The target is a VCBS repeat-containing protein from an unclassified Sphingomonas, possibly a single domain of it.

Target sequence: MIPFLAVALSLASLPSVSGDFDHDGKRDTAEVVKAAEGYKLLLRRGAALGKPLTLMSLADPANFYLGTAQSGEFATACGKGFGARGMRCNRPRVTLKGNELAFGFREASDGVAIWKGGRFDLVWLTD

Starting nanobody, numbered sequentially like the target: QVQLQESGGGLVQAGGSLRLSCAASGNTDNIDRMGWYRQAPGKEREFVAAIGLFDYTFYADSVKGRFTISRDNAKNTVYLQMNSLKPEDTAVYYCASGGGRYWGQGTQVTVSS

A model of the two together, with the target as the first chain:
């Protein structure tokens, strides 16, 4: 029916996901957008649509994914011993409520964004 | 320390199927993301599939629709179901965990035409 449109979508789609990432009952949206240099992961909270948050910068989104986390307790990357030598691991484990924004690189890594006191803490759970 | 052991490789005719297993043991806090890579003779090792910490699955374009990765968390085991196999799938298949920190010894998959 629309093979040209389908081809365009498969070539150009940037990751996007919606959910209740700050657990306030309102739908939030996270998406990768083009920036002046590279790309950015933006999050628009349903409670504050006019104040999008930039969570991170990305050089290349080709292998970047967005999703949602399961609930449970998880060792963090630094808690598993991954990290800069000599750096303290201030957060060796996290407890997730479920449905936090998950992100990472398809071939390599997983992280999570945790809402704390007006901002998201980004925590890598794998290397 | 994490130890990874692959199994299920073998010889199969084109169009056939194989199921690879990778059992992980040791410090299981480091066993959360698991994946499969392969290396054909004379080529660099390439990504095949991964299952992330939150059970999202990822595939190389060359295997999408034919291969399926899955995990049994109770057994610390990941599986690669390989269907519609092609001679180009011939390689040693390696299981990996910890973002590539831990690797198995590999299992040979040979697809004859």
């Amino acid at each position: 029916m629309i093979p040209f449109l389908a081809v365009a979508l498969s070539l150009a789609s940037l990751p996007s996901v919606s959910g209740d990432f700050d657990h306030d009952g309102k739908r939030d949206t996270a998406e990768v957008v083009k920036a002046a240099e590279g790309y950015k992961l933006l999050l628009r909270r349903g409670a504050a649509l006019g104040k999008p948050l930039t969570l991170m910068s990305l050089a290349d989104p080709a292998n970047f994914y967005l999703g949602t986390a399961q609930s449970g307790e998880f060792a963090t990357a630094c808690g598993k011993g991954f990290g800069a030598r000599g750096m303290r691991c201030n957060r060796p484990r996290v407890t997730l409520k479920g449905n936090e924004l998950a992100f990472g690189f398809r071939e390599a890594s997983d992280g999570v964004a945790i809402w704390k006191g007006g901002r998201f803490d980004l925590v890598w759970l794998t290397d | 320390q994490v130890q990874l052991q692959e199994s299920g490789g073998g010889l199969v005719q084109a169009g056939g199927s194989l199921r690879l297993s990778c059992a992980a043991s040791g410090n299981t806090d480091n066993i959360d993301r698991m994946g499969w890579y392969r290396q054909a003779p004379g080529k660099e090792r390439e990504f095949v599939a991964a299952i992330g910490l939150f059970d999202y699955t990822f595939y190389a374009d060359s295997v999408k629709g034919r291969f399926t990765i899955s995990r049994d968390n109770a057994k610390n085991t990941v599986y690669l179901q390989m269907n519609s196999l092609k001679p180009e799938d011939t390689a040693v298949y390696y299981c990996a965990s910890g973002g590539g920190r831990y690797w198995g010894q590999g299992t040979q998959v040979t697809v004859s035409s």

Every structure and binding effect described here is a computer prediction, with nothing measured.

Q: How does the starting nanobody respond to F54L+G98R, in CDR2 and CDR3?

A: Predicted affinity is far lower. The binder's Phe54 originally sits among the target's Ala69, Phe74, Leu96, Ala102 and Leu125, a hydrophobic pocket, while the binder's Gly98 only grazes the target's Phe82 and Asp127. The variant cannot be placed reliably, so its contacts are unknown, and this result alone cannot assign blame to either change.

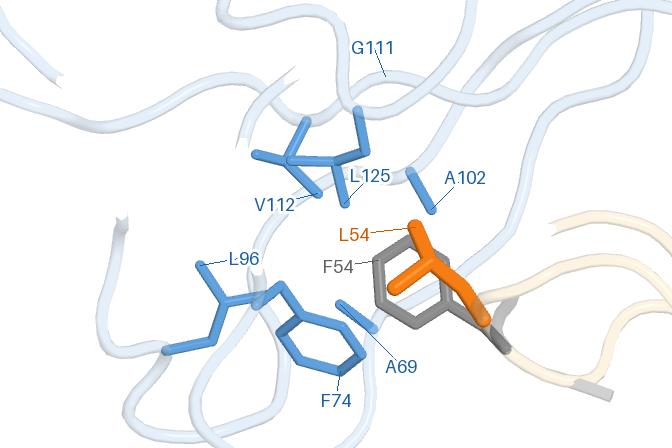
F54L near the target's Ala69, Phe74, Leu96, Ala102 and Leu125, with the old side chain gray, the new one orange and target residues blue. These views use one predicted model apiece and draw its polar contacts as dashes; the text goes by what most predictions agree on, which may be fewer bonds.

Q: What does F54T do to the starting sequence?

A: It is predicted to be strongly deleterious, and again no dependable binding mode emerges. Threonine is short and partly polar, so it probably leaves much of the target's pocket empty while bringing a hydroxyl into greasy surroundings.

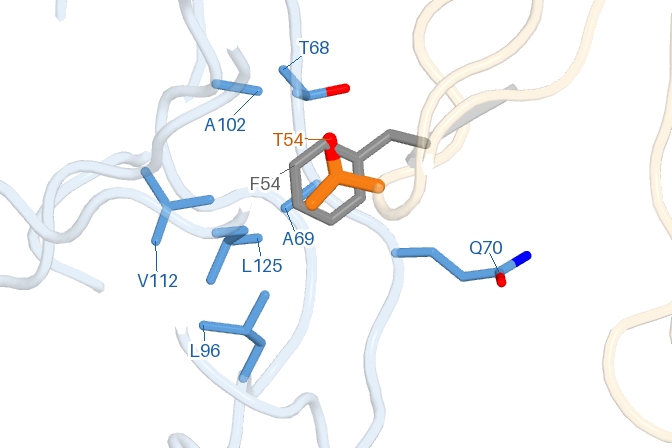
F54T with the target's Ala69, Gln70, Leu96, Ala102 and Leu125.

Q: How does F54L fare on its own?

A: It underperforms badly in silico, with no trustworthy model of the complex. This change is therefore enough for a large loss without G98R. Leucine is hydrophobic too, which suggests that the pocket needs the size or flat shape of the phenyl ring. The starting design remains the parent sequence, the one on which variants are built.

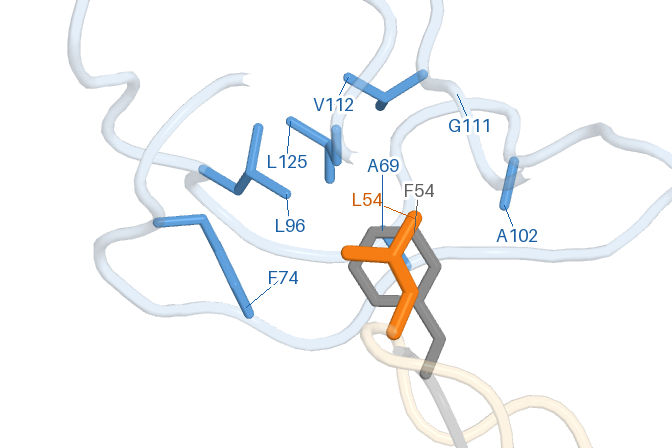
F54L with the target's Ala69, Phe74, Leu96, Ala102 and Leu125.

Q: What is the effect of D32N, in CDR1?

A: The change is expected to hurt a great deal. The binder's Asp32 forms a salt bridge with the target's Lys80 and rests against its Thr126. Asn32 offers only a hydrogen bond to Lys80, and a new contact between the binder's Phe54 and the target's Gln70 does not compensate. Since aspartate and asparagine are nearly the same size, the negative charge is probably what matters.

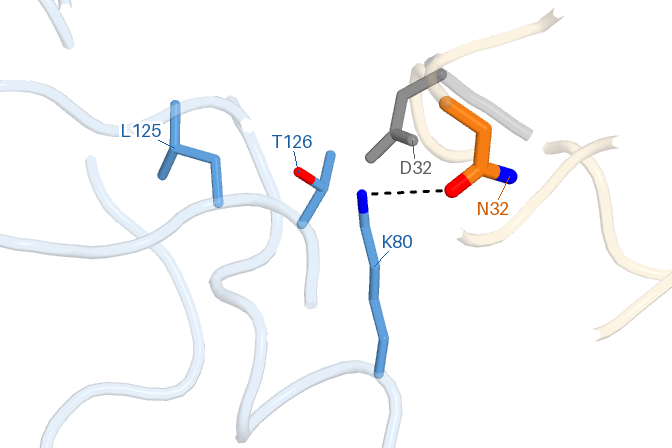
D32N beside the target's Lys80, Leu125 and Thr126.

Q: What about N30L, in the same loop?

A: Predicted affinity is higher. The binder's Asn30 lies against the target's Lys80, whereas Leu30 reaches both Lys80 and Phe82. A nonpolar side chain plausibly suits the lysine's hydrocarbon stem and the neighboring ring, enough to outweigh a lost hydrogen bond from the binder's framework Tyr37 to the backbone of the target's Glu107. This variant becomes the parent sequence.

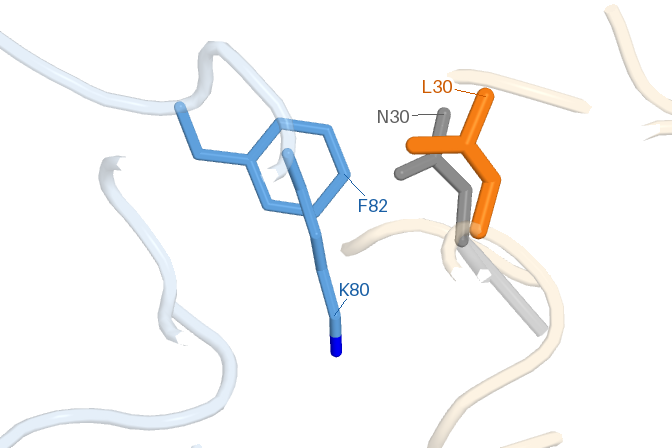
N30L beside the target's Lys80 and Phe82.

Q: With Leu30 in the binder, how does F54L perform?

A: It is computed to be highly unfavorable. The binder's Phe54 occupies the same pocket in this parent sequence, and with leucine there the complex again has no reliable arrangement. The gain in CDR1 apparently cannot make up for the missing ring.

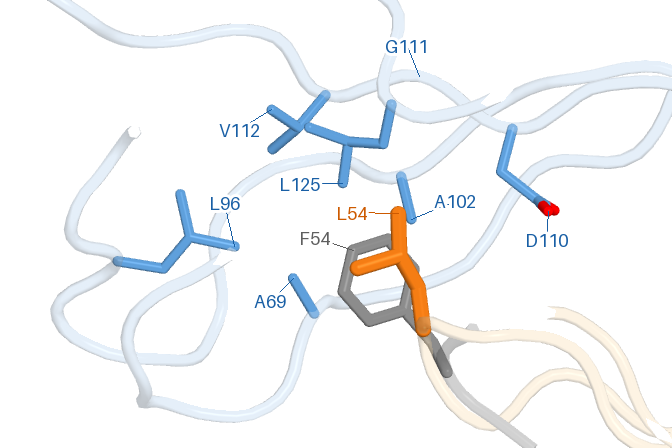
F54L with the target's Ala69, Leu96, Ala102, Val112 and Leu125.

Q: How does G52A+R101N, in CDR2 and CDR3, compare with the parent sequence?

A: It outperforms it in silico, and both changes are carried forward. The binder's Gly52 only brushes the target's Asp110, and Ala52 brushes Tyr65 as well. The binder's Phe54 adds contacts with the target's Gln70 and Val112, so the new methyl group may settle CDR2 more snugly. In CDR3, Asn101 keeps Arg101's contact with the target's Phe82 but gives up the salt bridge to Asp127. This variant alone cannot show which change earns the gain.

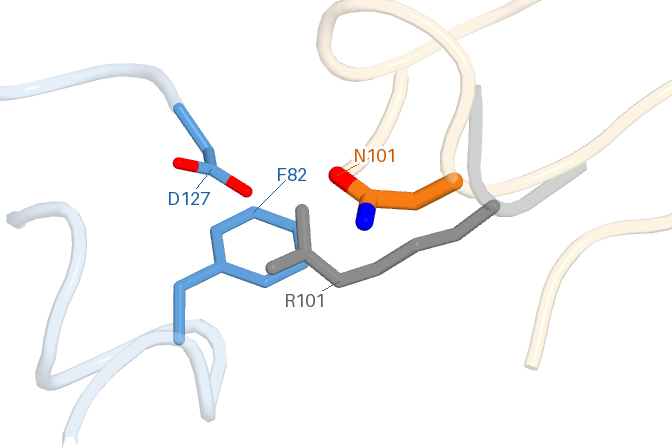
R101N beside the target's Phe82 and Asp127.

Q: What happens with G98A, in CDR3?

A: The change is predicted to be neutral and is not kept. The binder's Gly98 has only a faint contact with the target's Asp127. Ala98 leans on the target's Phe82, but the binder's Leu30 loses its contact with that ring, so one interaction may simply replace another.

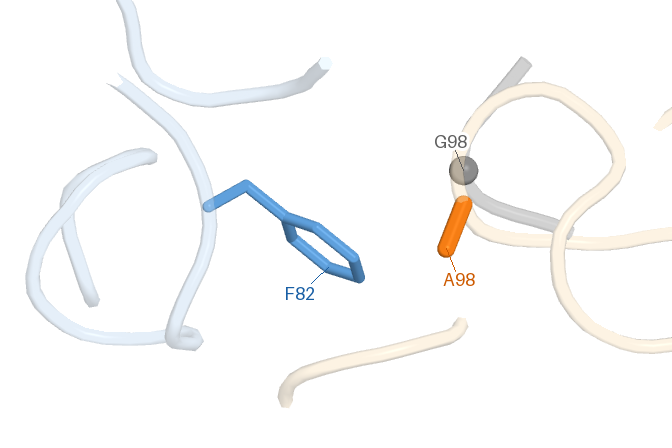
G98A beside the target's Phe82.

Q: How does D55P+Y56W, in CDR2, turn out?

A: This pair is expected to hurt severely. The binder's Pro55, like Asp55 in the parent sequence, hardly meets the target's Gln70. Trp56 retains Tyr56's contact with the target's Gly67 and its hydrogen bond to the Thr68 backbone, but loses Tyr65. The binder's Arg33 also parts from the target's Thr126. These modest differences do not explain so large a drop. Proline may strain the loop or tryptophan may fit poorly, but neither is tested alone.

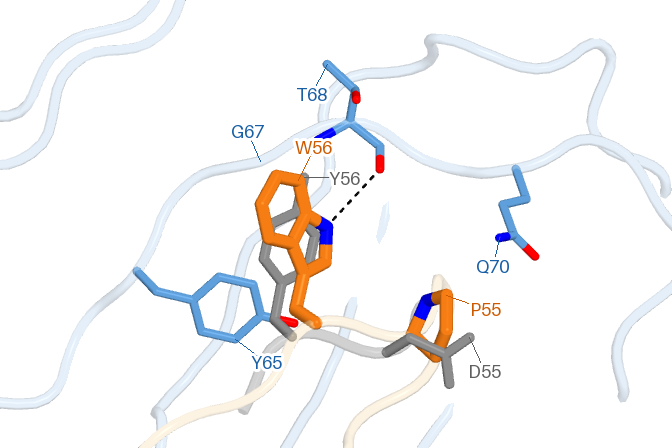
D55P+Y56W with the target's Tyr65, Gly67, Thr68 and Gln70.

Q: What follows from R33N+A52N, in CDR1 and CDR2?

A: The variant underperforms by a wide margin in silico. The binder's Arg33 normally forms a salt bridge with the target's Asp110 and hydrogen bonds to the backbone of Phe105, Arg106, Ala108 and Ser109. Asn33 manages only a hydrogen bond to Asp110 and contact with Thr126.

Although the binder's Asn52 makes new hydrogen bonds to the target's Tyr65 and Asp110, the nanobody shifts. Its Leu30 leaves the target's Phe82, its Phe54 leaves Gln70, and its Leu53 loses a backbone hydrogen bond to Asp110. Losing the arginine's network is a likely cause, though Asn52 may contribute.

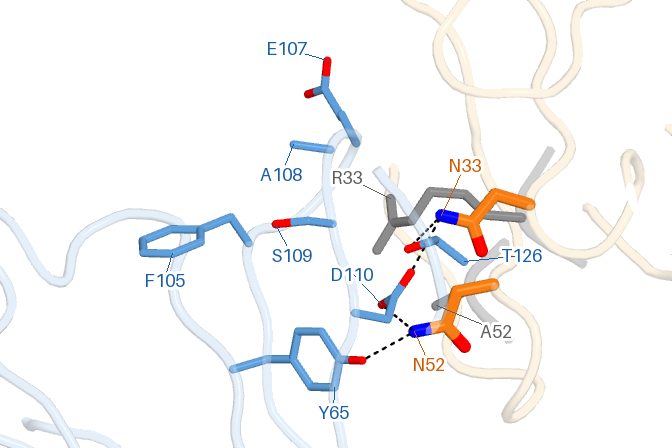
R33N+A52N with the target's Tyr65, Phe105, Ala108, Ser109, Asp110 and Thr126.

Q: What is the outcome of L30D+A52G?

A: Predicted affinity falls sharply. The binder's Asp30 abandons the target's Lys80 and Phe82 for contact with Ala75 and a salt bridge to Arg93, while the binder's Asp29 loses Ala75. Gly52 no longer reaches the target's Tyr65, and the binder's Phe54 loses Val112. The new salt bridge seems a poor trade for this nonpolar contact, although the two changes cannot be weighed separately.

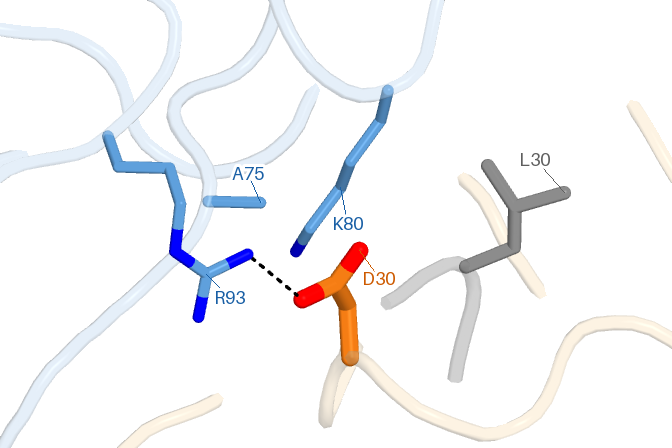
L30D with the target's Ala75, Lys80 and Arg93, the old binder laid onto the new pose.

Q: What does A50L, at the start of CDR2, do?

A: It is computed to be unfavorable. Alanine and leucine alike only skim the target's Arg106. The binder's Phe47 gains contact with Arg106 and its Arg33 with Asp110, but its Asp29 loses the target's Ala75 and a salt bridge to Arg93, and its Leu30 loses Lys80. The added bulk may tilt the nanobody at the expense of CDR1.

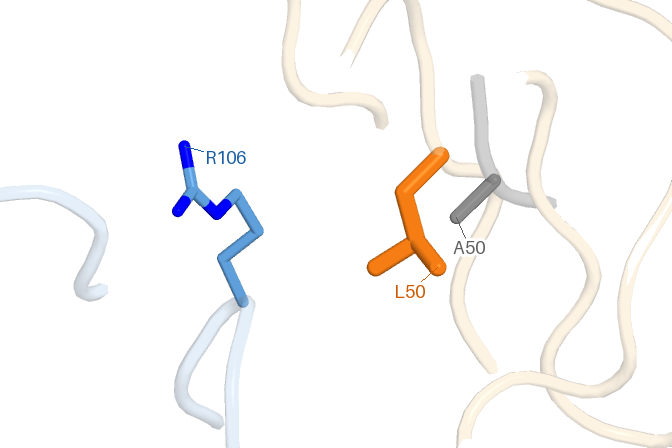
A50L beside the target's Arg106.

Q: How does R33D compare with the parent sequence?

A: It is predicted to be severely deleterious, and no credible complex is obtained. Aspartate cannot donate the hydrogen bonds that the binder's Arg33 gives to the target's backbone, and it would probably repel the target's Asp110.

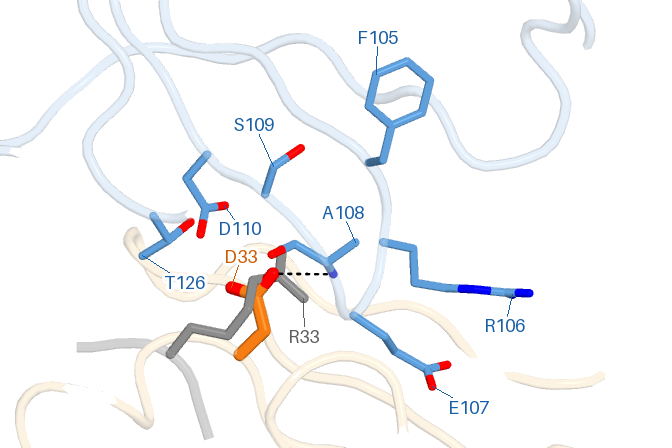
R33D with the target's Phe105, Arg106, Ala108, Ser109 and Asp110.

Q: And R33G?

A: Predicted affinity is much lower. Gly33 scarcely contacts the target's Asp110, and the arginine's salt bridge and hydrogen bonds vanish. The binder's Leu53 also loses its backbone bond to Asp110, and its Asp29 loses Ala75. New contacts from the binder's Tyr37 to the target's Glu107, and from its Asp32 to Thr126, do not make up the difference. Glycine brings no repelling charge, so the arginine's own interactions appear essential.

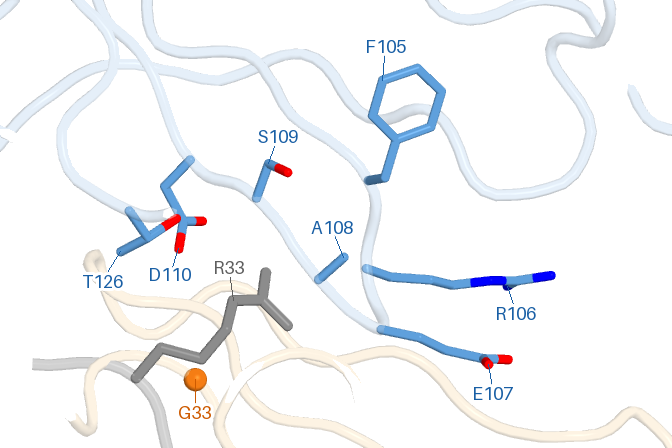
R33G with the target's Phe105, Arg106, Glu107, Ser109 and Asp110.

Q: How does A52W+F54N fare in CDR2?

A: The pair is computed to be very unfavorable, leaving the binding mode uncertain. Asparagine puts a polar amide in place of the binder's pocket-filling Phe54, and tryptophan may crowd the space where its Ala52 approaches the target's Tyr65 and Asp110. Earlier results make the missing ring a plausible cause, so tryptophan's own effect stays unknown.

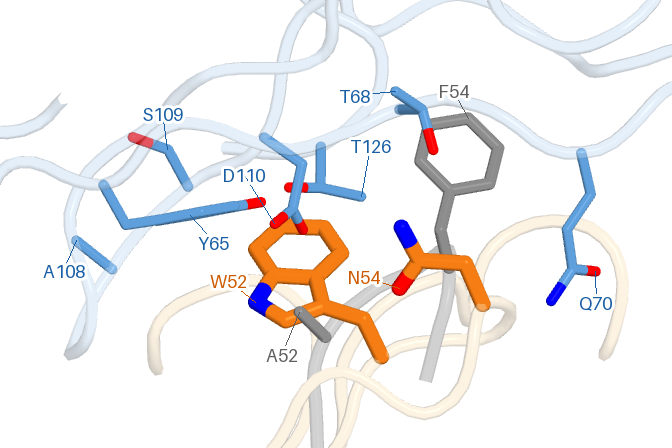
A52W+F54N with the target's Tyr65, Thr68, Gln70 and Asp110, the variant laid onto the earlier design's pose.

Q: What is the effect of L30R?

A: It is expected to hurt. The binder's Arg30 still touches the target's Phe82, but trades leucine's nonpolar contact with Lys80 for a hydrogen bond to its backbone. The binder's Asp29 loses the target's Ala75 and the Arg93 salt bridge, and its Asn101 loses Phe82. A long, positive side chain near Lys80 probably disturbs this edge of the interface.

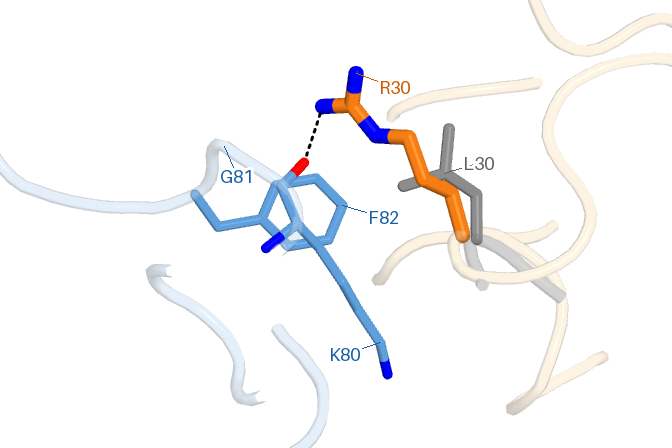
L30R beside the target's Lys80, Gly81 and Phe82.

Q: What happens when N101R restores the binder's original CDR3 residue?

A: The change is predicted to be neutral, and Asn101 stays. Arg101 keeps the contact with the target's Phe82 and regains the salt bridge to Asp127, while the binder's Asp32 picks up Thr126. That salt bridge seems to add little, which points to G52A as the main source of the gain from G52A+R101N.

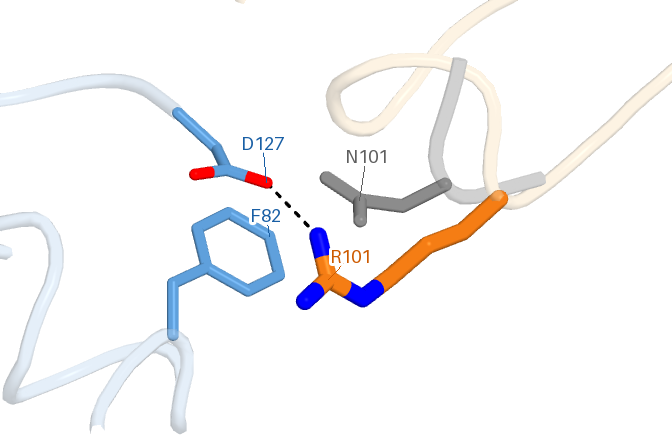
N101R beside the target's Phe82 and Asp127.

Q: How does L53V, in CDR2, perform?

A: It is predicted to be beneficial and is kept. Like Leu53, the binder's Val53 lies against the target's Phe74, Asp110 and Leu125 and makes a backbone hydrogen bond to Asp110. The binder's Arg33 gains close contact with Asp110, while its Tyr56 loses the target's Tyr65. The contacts do not clearly explain the gain, though a compact, branched side chain may seat the loop better.

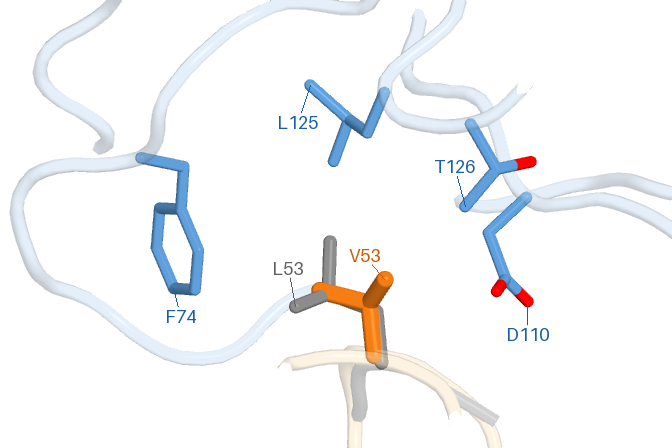
L53V with the target's Phe74, Asp110, Leu125 and Thr126.

The best design overall carries N30L+G52A+L53V+R101N. Its predicted affinity is far higher than that of the starting nanobody, and its interface is modelled with confidence.

Final sequence: QVQLQESGGGLVQAGGSLRLSCAASGNTDLIDRMGWYRQAPGKEREFVAAIAVFDYTFYADSVKGRFTISRDNAKNTVYLQMNSLKPEDTAVYYCASGGGNYWGQGTQVTVSS

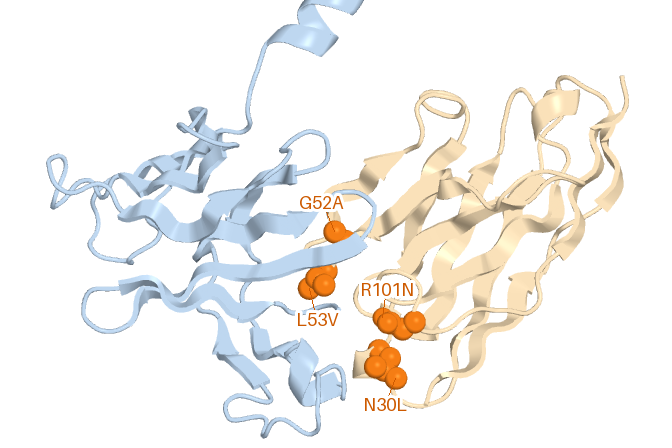
The whole final complex, with the target pale blue, the binder pale orange and the side chains that differ from the start as orange spheres.

The predictions favor a binder built around three anchors. Phe54 fills the target's hydrophobic pocket at Ala69, Phe74, Leu96, Ala102 and Leu125. Arg33 pairs with the target's Asp110 and hydrogen bonds to the backbone just before it. Asp32 supplies a negative charge for the target's Lys80.

Around these anchors, the predictions favor nonpolar side chains of modest size: leucine at binder position 30 against the target's Lys80 and Phe82, alanine at 50 and 52, and valine at 53. The binder's Asp55 and Tyr56 are best retained, though they are only tested together, and Asp29's salt bridge to the target's Arg93 looks worth protecting. CDR3 is more forgiving, accepting glycine or alanine at 98 and asparagine or arginine at 101.

The models argue against a smaller or polar residue at binder position 54, losing the charge at 32 or 33, a charged residue at 30 and extra bulk at 50. Against this target, new hydrogen bonds and salt bridges are not predicted to repay the loss of an anchor or of well-fitted nonpolar contact.